# Substitutions in an antibody Fv against a BsuPI domain protein

The target is an intracellular proteinase inhibitor BsuPI domain-containing protein from a Euryarchaeota archaeon.

Target sequence: MLLVLPTLQGPDRVDPRRGHLVVEMDRTTYGIGELVRFSLYNGKGDAIFLACSAPWVVSRAIEGEWRWVEDHPCEGGAIPLESGATYAASWRSETQNASASLVPVEPGYYRLDVIAFPCPETWDGCRFVDLPAFFWIR

Starting Fv: VH: EVQLVESGGGLIQPGGSLRLSCAASGLSISDYPMSWVRQAPGKGLEWVSVLRPRGYTYYAGSVKGRFTISRDNSKNTLYLQMNSLRAEDTAVYYCARNQPYYYMDVWGQGTTVTVSS VL: DIQMTQSPSSLSASVGDRVTITCRASQSGFFIYNWYQQKPGKAPKLLIYALDRLHSGVPSRFSGSGSGTDFTLTISSLQPEDFATYYCQQTSFFKSTTFGPGTKVDIK

Predicted structure:
Amino acid sequence: MLLVLPTLQGPDRVDPRRGHLVVEMDRTTYGIGELVRFSLYNGKGDAIFLACSAPWVVSRAIEGEWRWVEDHPCEGGAIPLESGATYAASWRSETQNASASLVPVEPGYYRLDVIAFPCPETWDGCRFVDLPAFFWIR
Amino acid sequence: EVQLVESGGGLIQPGGSLRLSCAASGLSISDYPMSWVRQAPGKGLEWVSVLRPRGYTYYAGSVKGRFTISRDNSKNTLYLQMNSLRAEDTAVYYCARNQPYYYMDVWGQGTTVTVSS
Amino acid sequence: DIQMTQSPSSLSASVGDRVTITCRASQSGFFIYNWYQQKPGKAPKLLIYALDRLHSGVPSRFSGSGSGTDFTLTISSLQPEDFATYYCQQTSFFKSTTFGPGTKVDIK
């Protein structure tokens, strides 16, 4: 399934994402078991770096805390994301139960964090940033 | 109050096996990456292994193939199964709660393993 | 594998002195750098995470910085309770991590 991006800009229109790292979700509310699609757009003037091929995590709000519900292997070394480029990914909102069967995750309030190093080509005091997006599963 | 309490250390001969336990209270160990870190007498810290919430495991090269990290969620307890022990495995073994991919913010008091003839 | 060094291996300083401990990694990259304090007979405690972020409850006299393969822990005004060994750590995003060999700080 594909992410749908705005494409209506002419040469006179300023892209509101210019100068920013922007996480976009395809929805703000998902059904139980639904595929969650998201992207990170690099609107900055220089490349940024992603630590690996899947540099994101998902958490659910439980009793006033964020608890991880999705983590996965973080494969490969750092990946450049060039200025104007988009990293797209999806999460199948399922998990394994005690019998190793795939079941939908619990309904609730969720947070997806994309982790990026918004720094030039060389590490020079670079601090990573957590780029959150929030959504419901109902 | 978050606490981690290690146990299961002792004296063992080379080639032997031990299982270490880390009992957690004030947190669910399935919600955090959990690590083992060891410290040989008079030496620095050495990371040993991590178990992530979804069950992925990683090991230091020096222990890979000999040690196995696991957990029992019903007992809220982390384990380190240590096989084919060597003298260089002699250390205090700590368990620690990781914040995801950042740092270890909660540590236990450690349990001592001595591997000696 | 990444190798870590720390300098100095030990030092003595007076209360009120500024103390700087340097950690060097054998390779540069996009890693996460942390600092820990360990007192004799005790477990390590987190001081600084993600290069320069102060952990909750840590005094503001502690700070971190870094560039390239070199990063530092600074104690701006050494206190008697800062007698300890300090370890740096480089973390490669949940896979593996490496601690430095430690720096022992003695108070005169």

Nothing here was measured: all structures and outcomes are computed predictions.

## Trial 1: L:G29D

L:G29 in CDR-L1 only grazes the target's W123. (H: and L: mark the heavy and light chains, target residues have no prefix, and each chain is numbered sequentially.) With aspartate here, binding is expected to stay level with the starting design, which remains the incumbent, or best so far. The aspartate also just brushes W123, while neighbouring L:F30 stops packing against it.

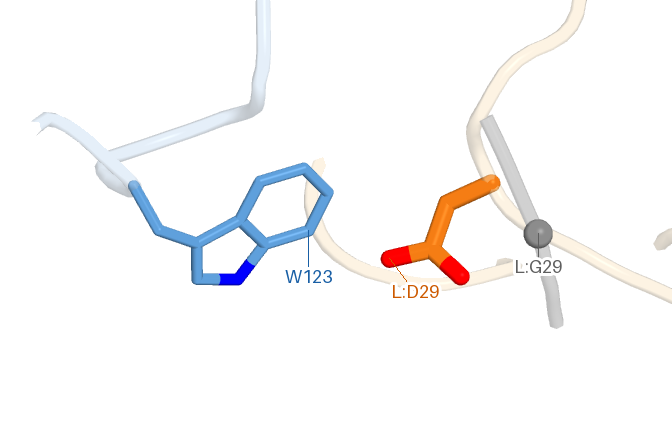
L:G29D beside W123, with the old side chain gray, the new one orange and target residues blue. Here and below, any dashes link polar atoms that lie close in one sampled model; only those that persist from model to model count as bonds in the text.

## Trial 2: H:D31N and L:F30S

H:D31 in CDR-H1 skims R67 and W68, while L:F30 in CDR-L1 nestles against F49, A78, F117 and W123. Introduced together, the substitutions produce a predicted loss in binding and are dropped. The variant cannot be placed reliably on the target. Serine may suit the hydrophobic patch poorly, but neither change is tested alone.

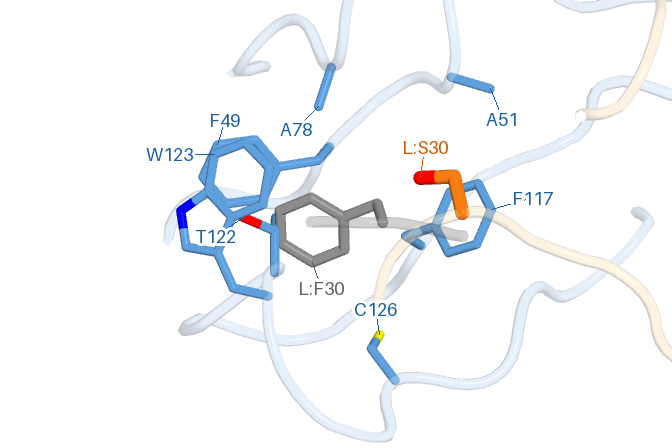
L:F30S with F49, A78, F117 and W123.

## Trial 3: H:Y102F

H:Y102 in CDR-H3 makes no consistent contact with the target. Modelled in the complex, the phenylalanine variant appears to bind more strongly and becomes the incumbent. The new ring makes no steady contact either, and H:R52, L:F30 and L:D52 lose some interactions, so the contacts do not explain the gain.

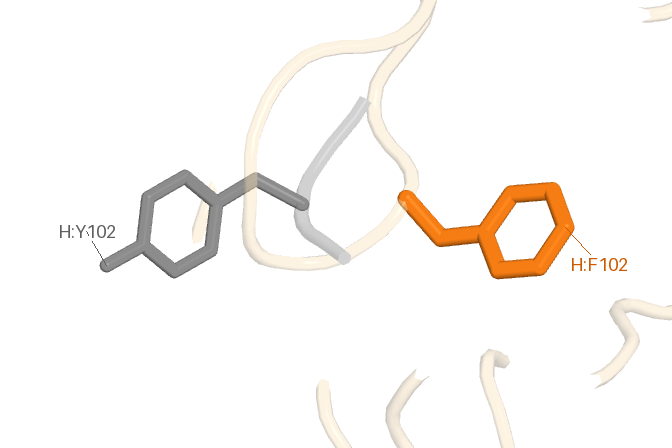
H:Y102F, with the old binder laid onto the new pose and no target residue close enough to draw.

## Trial 4: H:Y56R

H:Y56 in CDR-H2 rests on H72 and P73. With arginine, the interaction is predicted to be essentially unaffected, so tyrosine stays. Arginine holds only P73, while H:R52 regains a hydrogen bond to the H72 backbone, possibly compensating.

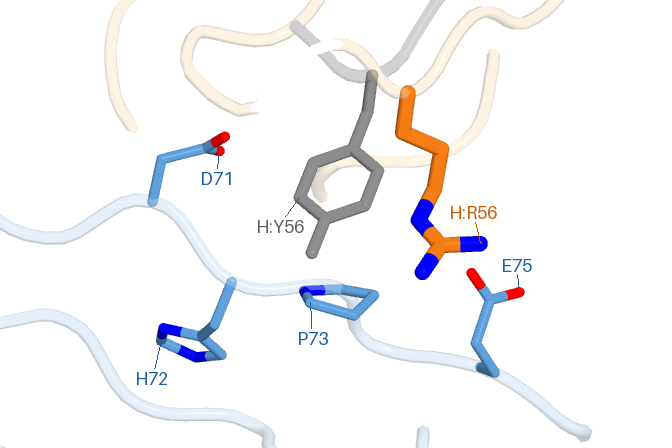
H:Y56R with D71, H72, P73 and E75.

## Trial 5: L:F30I

In the incumbent, L:F30 touches F49, A78, F117, E121, T122 and C126. Once isoleucine replaces it, binding is expected to decrease, and the substitution is discarded. Isoleucine keeps F49, A78 and F117 but trades the rest for A51 and W123. Hydrophobicity alone seems insufficient here, and shape may matter too.

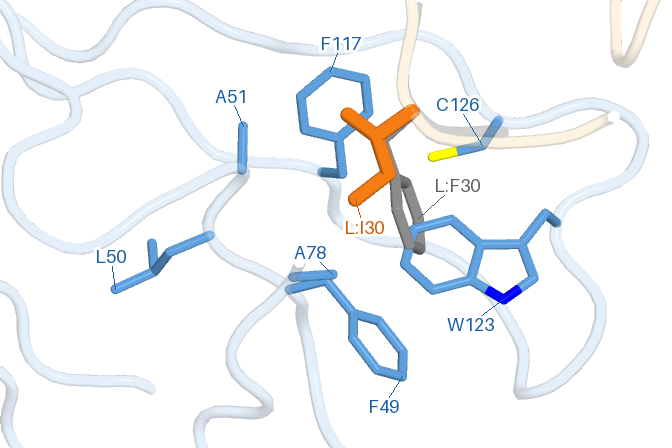
L:F30I with F49, A51, A78, F117 and W123.

## Trial 6: H:Y58N

H:Y58 in CDR-H2 lightly brushes P73 and E75. Introducing asparagine produces no net change in predicted binding, and the incumbent stands. Asparagine has no lasting target contact, and the salt bridge from L:K95 to E75 disappears, suggesting that this edge tolerates change.

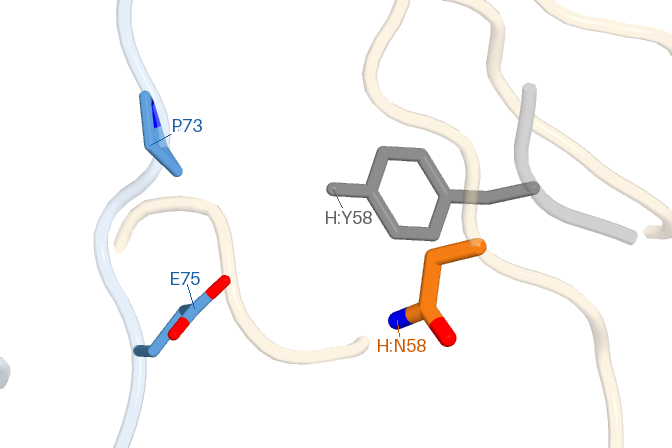
H:Y58N with P73 and E75.

## Trial 7: L:F94I

L:F94 in CDR-L3 lies against V57 and C74. The isoleucine variant is modelled as a weaker binder and is set aside. It keeps C74 but loses V57, probably because a smaller, branched side chain cannot span the surface that a ring covers.

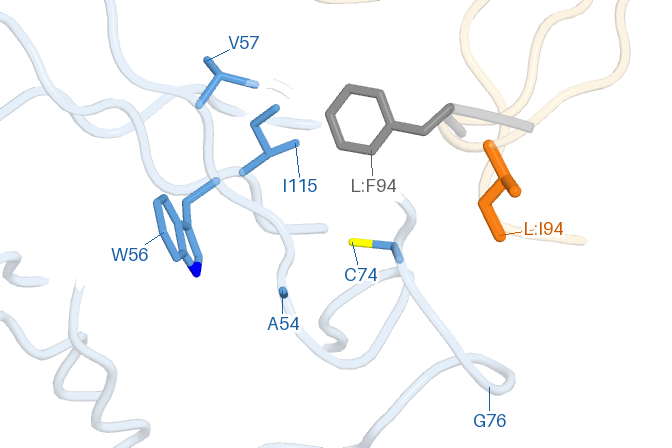
L:F94I with W56, V57, C74 and I115.

## Trial 8: H:P33K and H:Y56W

H:P33 in CDR-H1 leans on W68, and H:Y56 on H72 and P73. With both substitutions, the interaction is predicted to be disfavoured, so neither is kept. Lysine and tryptophan retain those same partners, leaving it unclear which is responsible, or why.

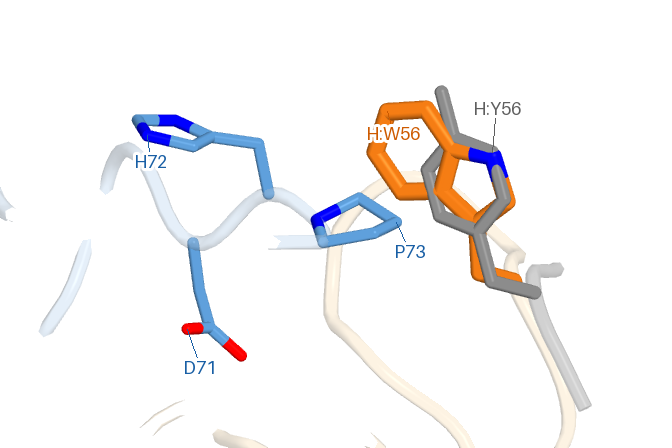
H:Y56W with D71, H72 and P73.

## Trial 9: L:R53Y

L:R53 in CDR-L2 contacts F128 and forms a salt bridge with D130, though it sits near the likewise positive R127. With tyrosine, binding is expected to decrease, so arginine stays. Tyrosine packs against R127 and hydrogen-bonds to it, but gives up F128 and D130. Those interactions apparently outweigh any relief from charge repulsion.

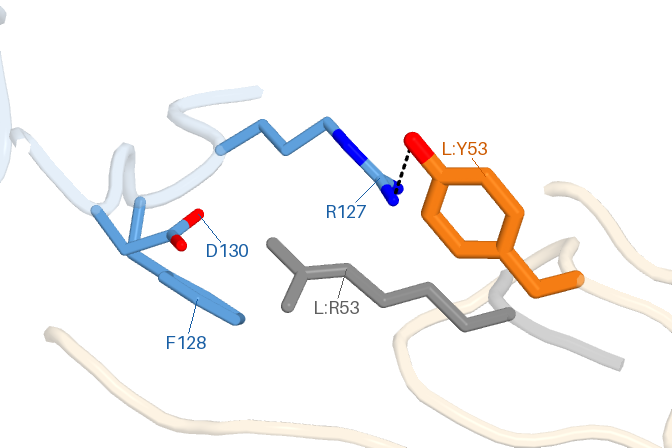
L:R53Y with R127, F128 and D130.

## Trial 10: H:Y32W and H:Y101F

H:Y32 in CDR-H1 grazes R67. H:Y101 in CDR-H3 sits against I115, F128 and D130, and hydrogen-bonds to D130. Together, the substitutions produce a computed loss in binding and are rejected.

Tryptophan merely skims W68, while phenylalanine keeps I115 and F128 but loses D130. The missing hydroxyl is a plausible cause, although the paired change prevents a firm attribution.

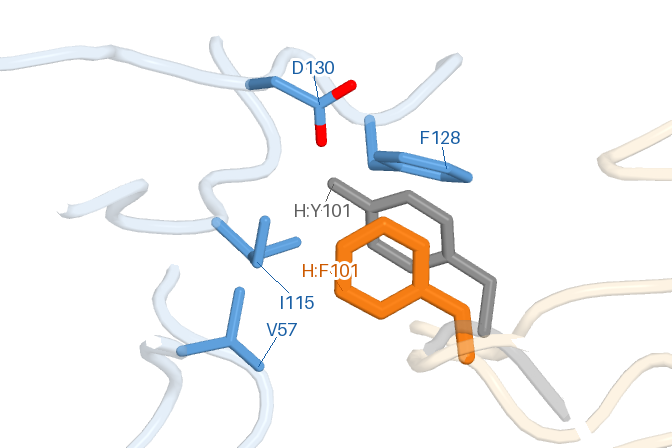
H:Y101F with V57, I115, F128 and D130.

## Trial 11: H:Y101E

Here H:Y101, with its ring on I115 and F128 and its hydrogen bond to D130, changes alone. The glutamate variant is modelled as a far weaker binder, and the incumbent stays. Glutamate still touches F128, but loses I115 and the hydrogen bond and puts a negative charge near D130. Repulsion probably compounds the lost packing.

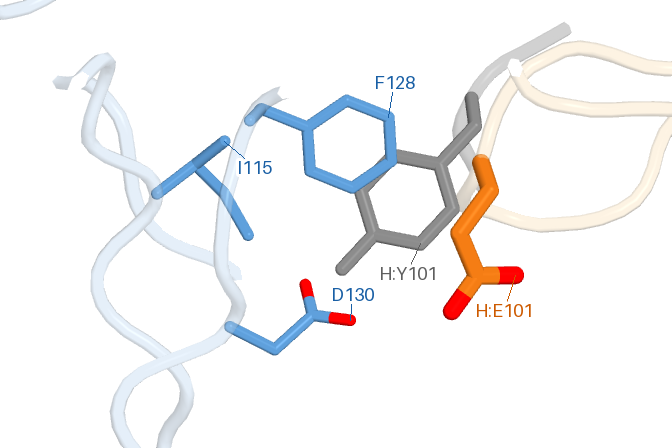
H:Y101E with I115, F128 and D130.

## Trial 12: H:R52A

H:R52 in CDR-H2 lies against D71 and forms a salt bridge with it. With alanine, the interaction is predicted to be disfavoured, so arginine is retained. Alanine still touches D71 but cannot pair with its charge, which likely contributes to the loss. Elsewhere, L:F94 lets go of C74 and L:K95 of E75.

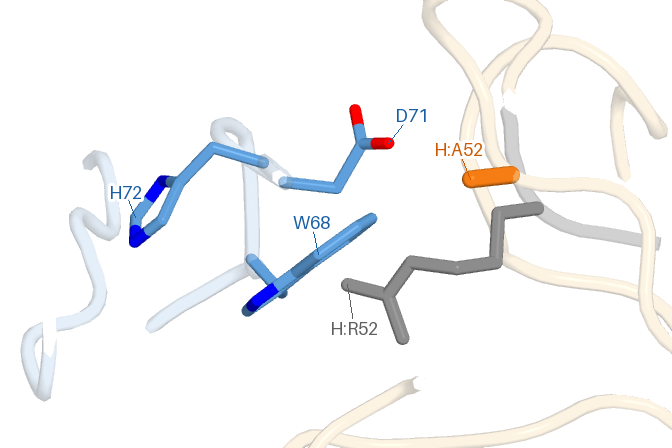
H:R52A with W68, D71 and H72.

## Trial 13: L:F94W

This trial returns to L:F94, which contacts V57 and C74. With tryptophan, binding is expected to increase, and the substitution joins H:Y102F in the incumbent.

The indole leaves V57 and lies along D71, H72, P73 and C74, while H:R54 picks up H72 and Q96. Taken with the isoleucine result, this suggests that a broad aromatic face suits this target loop.

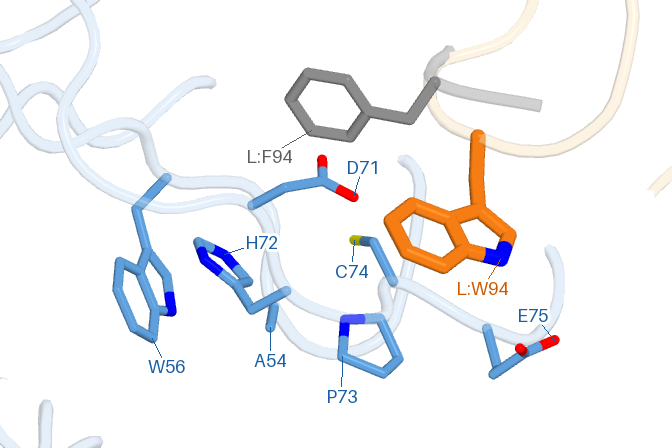
L:F94W with D71, H72, P73 and C74.

## Trial 14: H:R54K and L:F30P

H:R54 in CDR-H2 forms a salt bridge with E70, hydrogen-bonds to the D71 backbone, and contacts H72, P73 and Q96. L:F30 now rests on F49, A78 and F117. Introduced into the incumbent, the pair produces a predicted gain in binding, and both are carried forward.

Lysine keeps only the E70 and D71 interactions. Proline exchanges F49 for A51 and W123, and framework residue L:S67 gains C126. Isoleucine also reached A51 and W123 without benefit, so proline's backbone constraint may matter, but the gain could equally come from lysine.

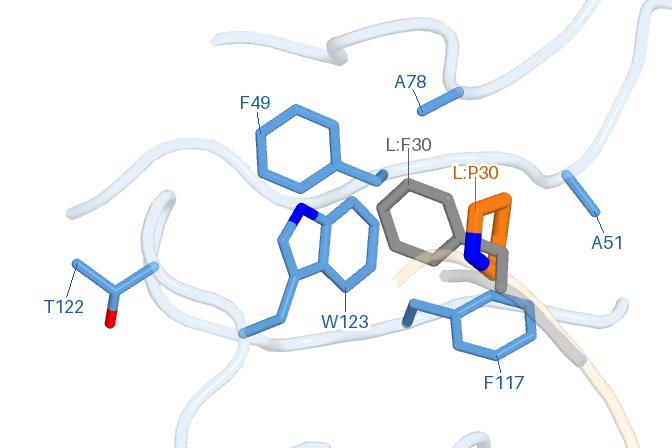
L:F30P with F49, A51, A78, F117 and W123.

## Trial 15: H:Y56R

In the new incumbent, H:Y56 packs only against P73. This time the arginine variant is modelled as a weaker binder and is dropped. Arginine keeps P73, H:R52 gains packing with D71, and L:S67 loses C126. These shifts offer no clear explanation, but the contrast with trial 4 suggests that the effect depends on the surrounding sequence.

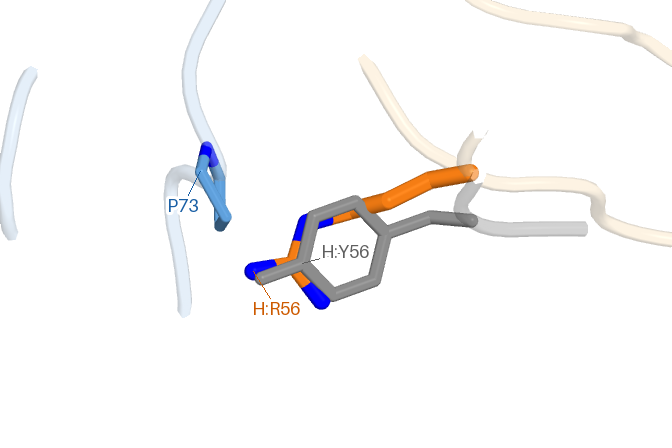
H:Y56R beside P73.

## The resulting design: H:R54K, H:Y102F, L:F30P and L:F94W

The best design overall has a confidently modelled interface and is predicted to bind far better than the start.

Final Fv: VH: EVQLVESGGGLIQPGGSLRLSCAASGLSISDYPMSWVRQAPGKGLEWVSVLRPKGYTYYAGSVKGRFTISRDNSKNTLYLQMNSLRAEDTAVYYCARNQPYFYMDVWGQGTTVTVSS VL: DIQMTQSPSSLSASVGDRVTITCRASQSGPFIYNWYQQKPGKAPKLLIYALDRLHSGVPSRFSGSGSGTDFTLTISSLQPEDFATYYCQQTSFWKSTTFGPGTKVDIK

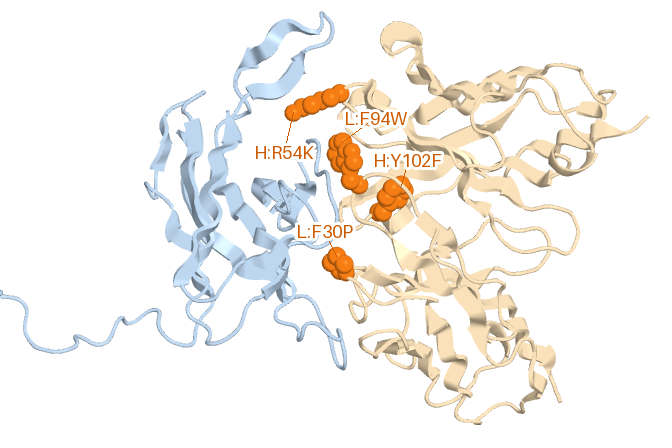
The final complex, with the target pale blue, the binder pale orange and the substituted side chains as orange spheres.

## What this target wants from a binder

The predictions favour complementary charges: H:R52 against D71, H:K54 against E70 and L:R53 against D130. The final model also pairs L:D52 with R127 and L:K95 with E75, though neither position is varied.

They also favour well-placed rings: tyrosine at H:101 to cover I115 and hydrogen-bond to D130, tryptophan at L:94 along the D71 to C74 loop, and tyrosine at H:56 on P73. Proline at L:30 fits the hydrophobic patch around F117 and W123, with support only in combination with H:R54K. Phenylalanine is preferred to tyrosine at H:102 for reasons the contacts do not reveal.

The predictions argue against H:R52A and L:R53Y, which each remove a salt bridge, against isoleucine at L:30 or L:94, and most strongly against an acidic side chain at H:101 beside D130.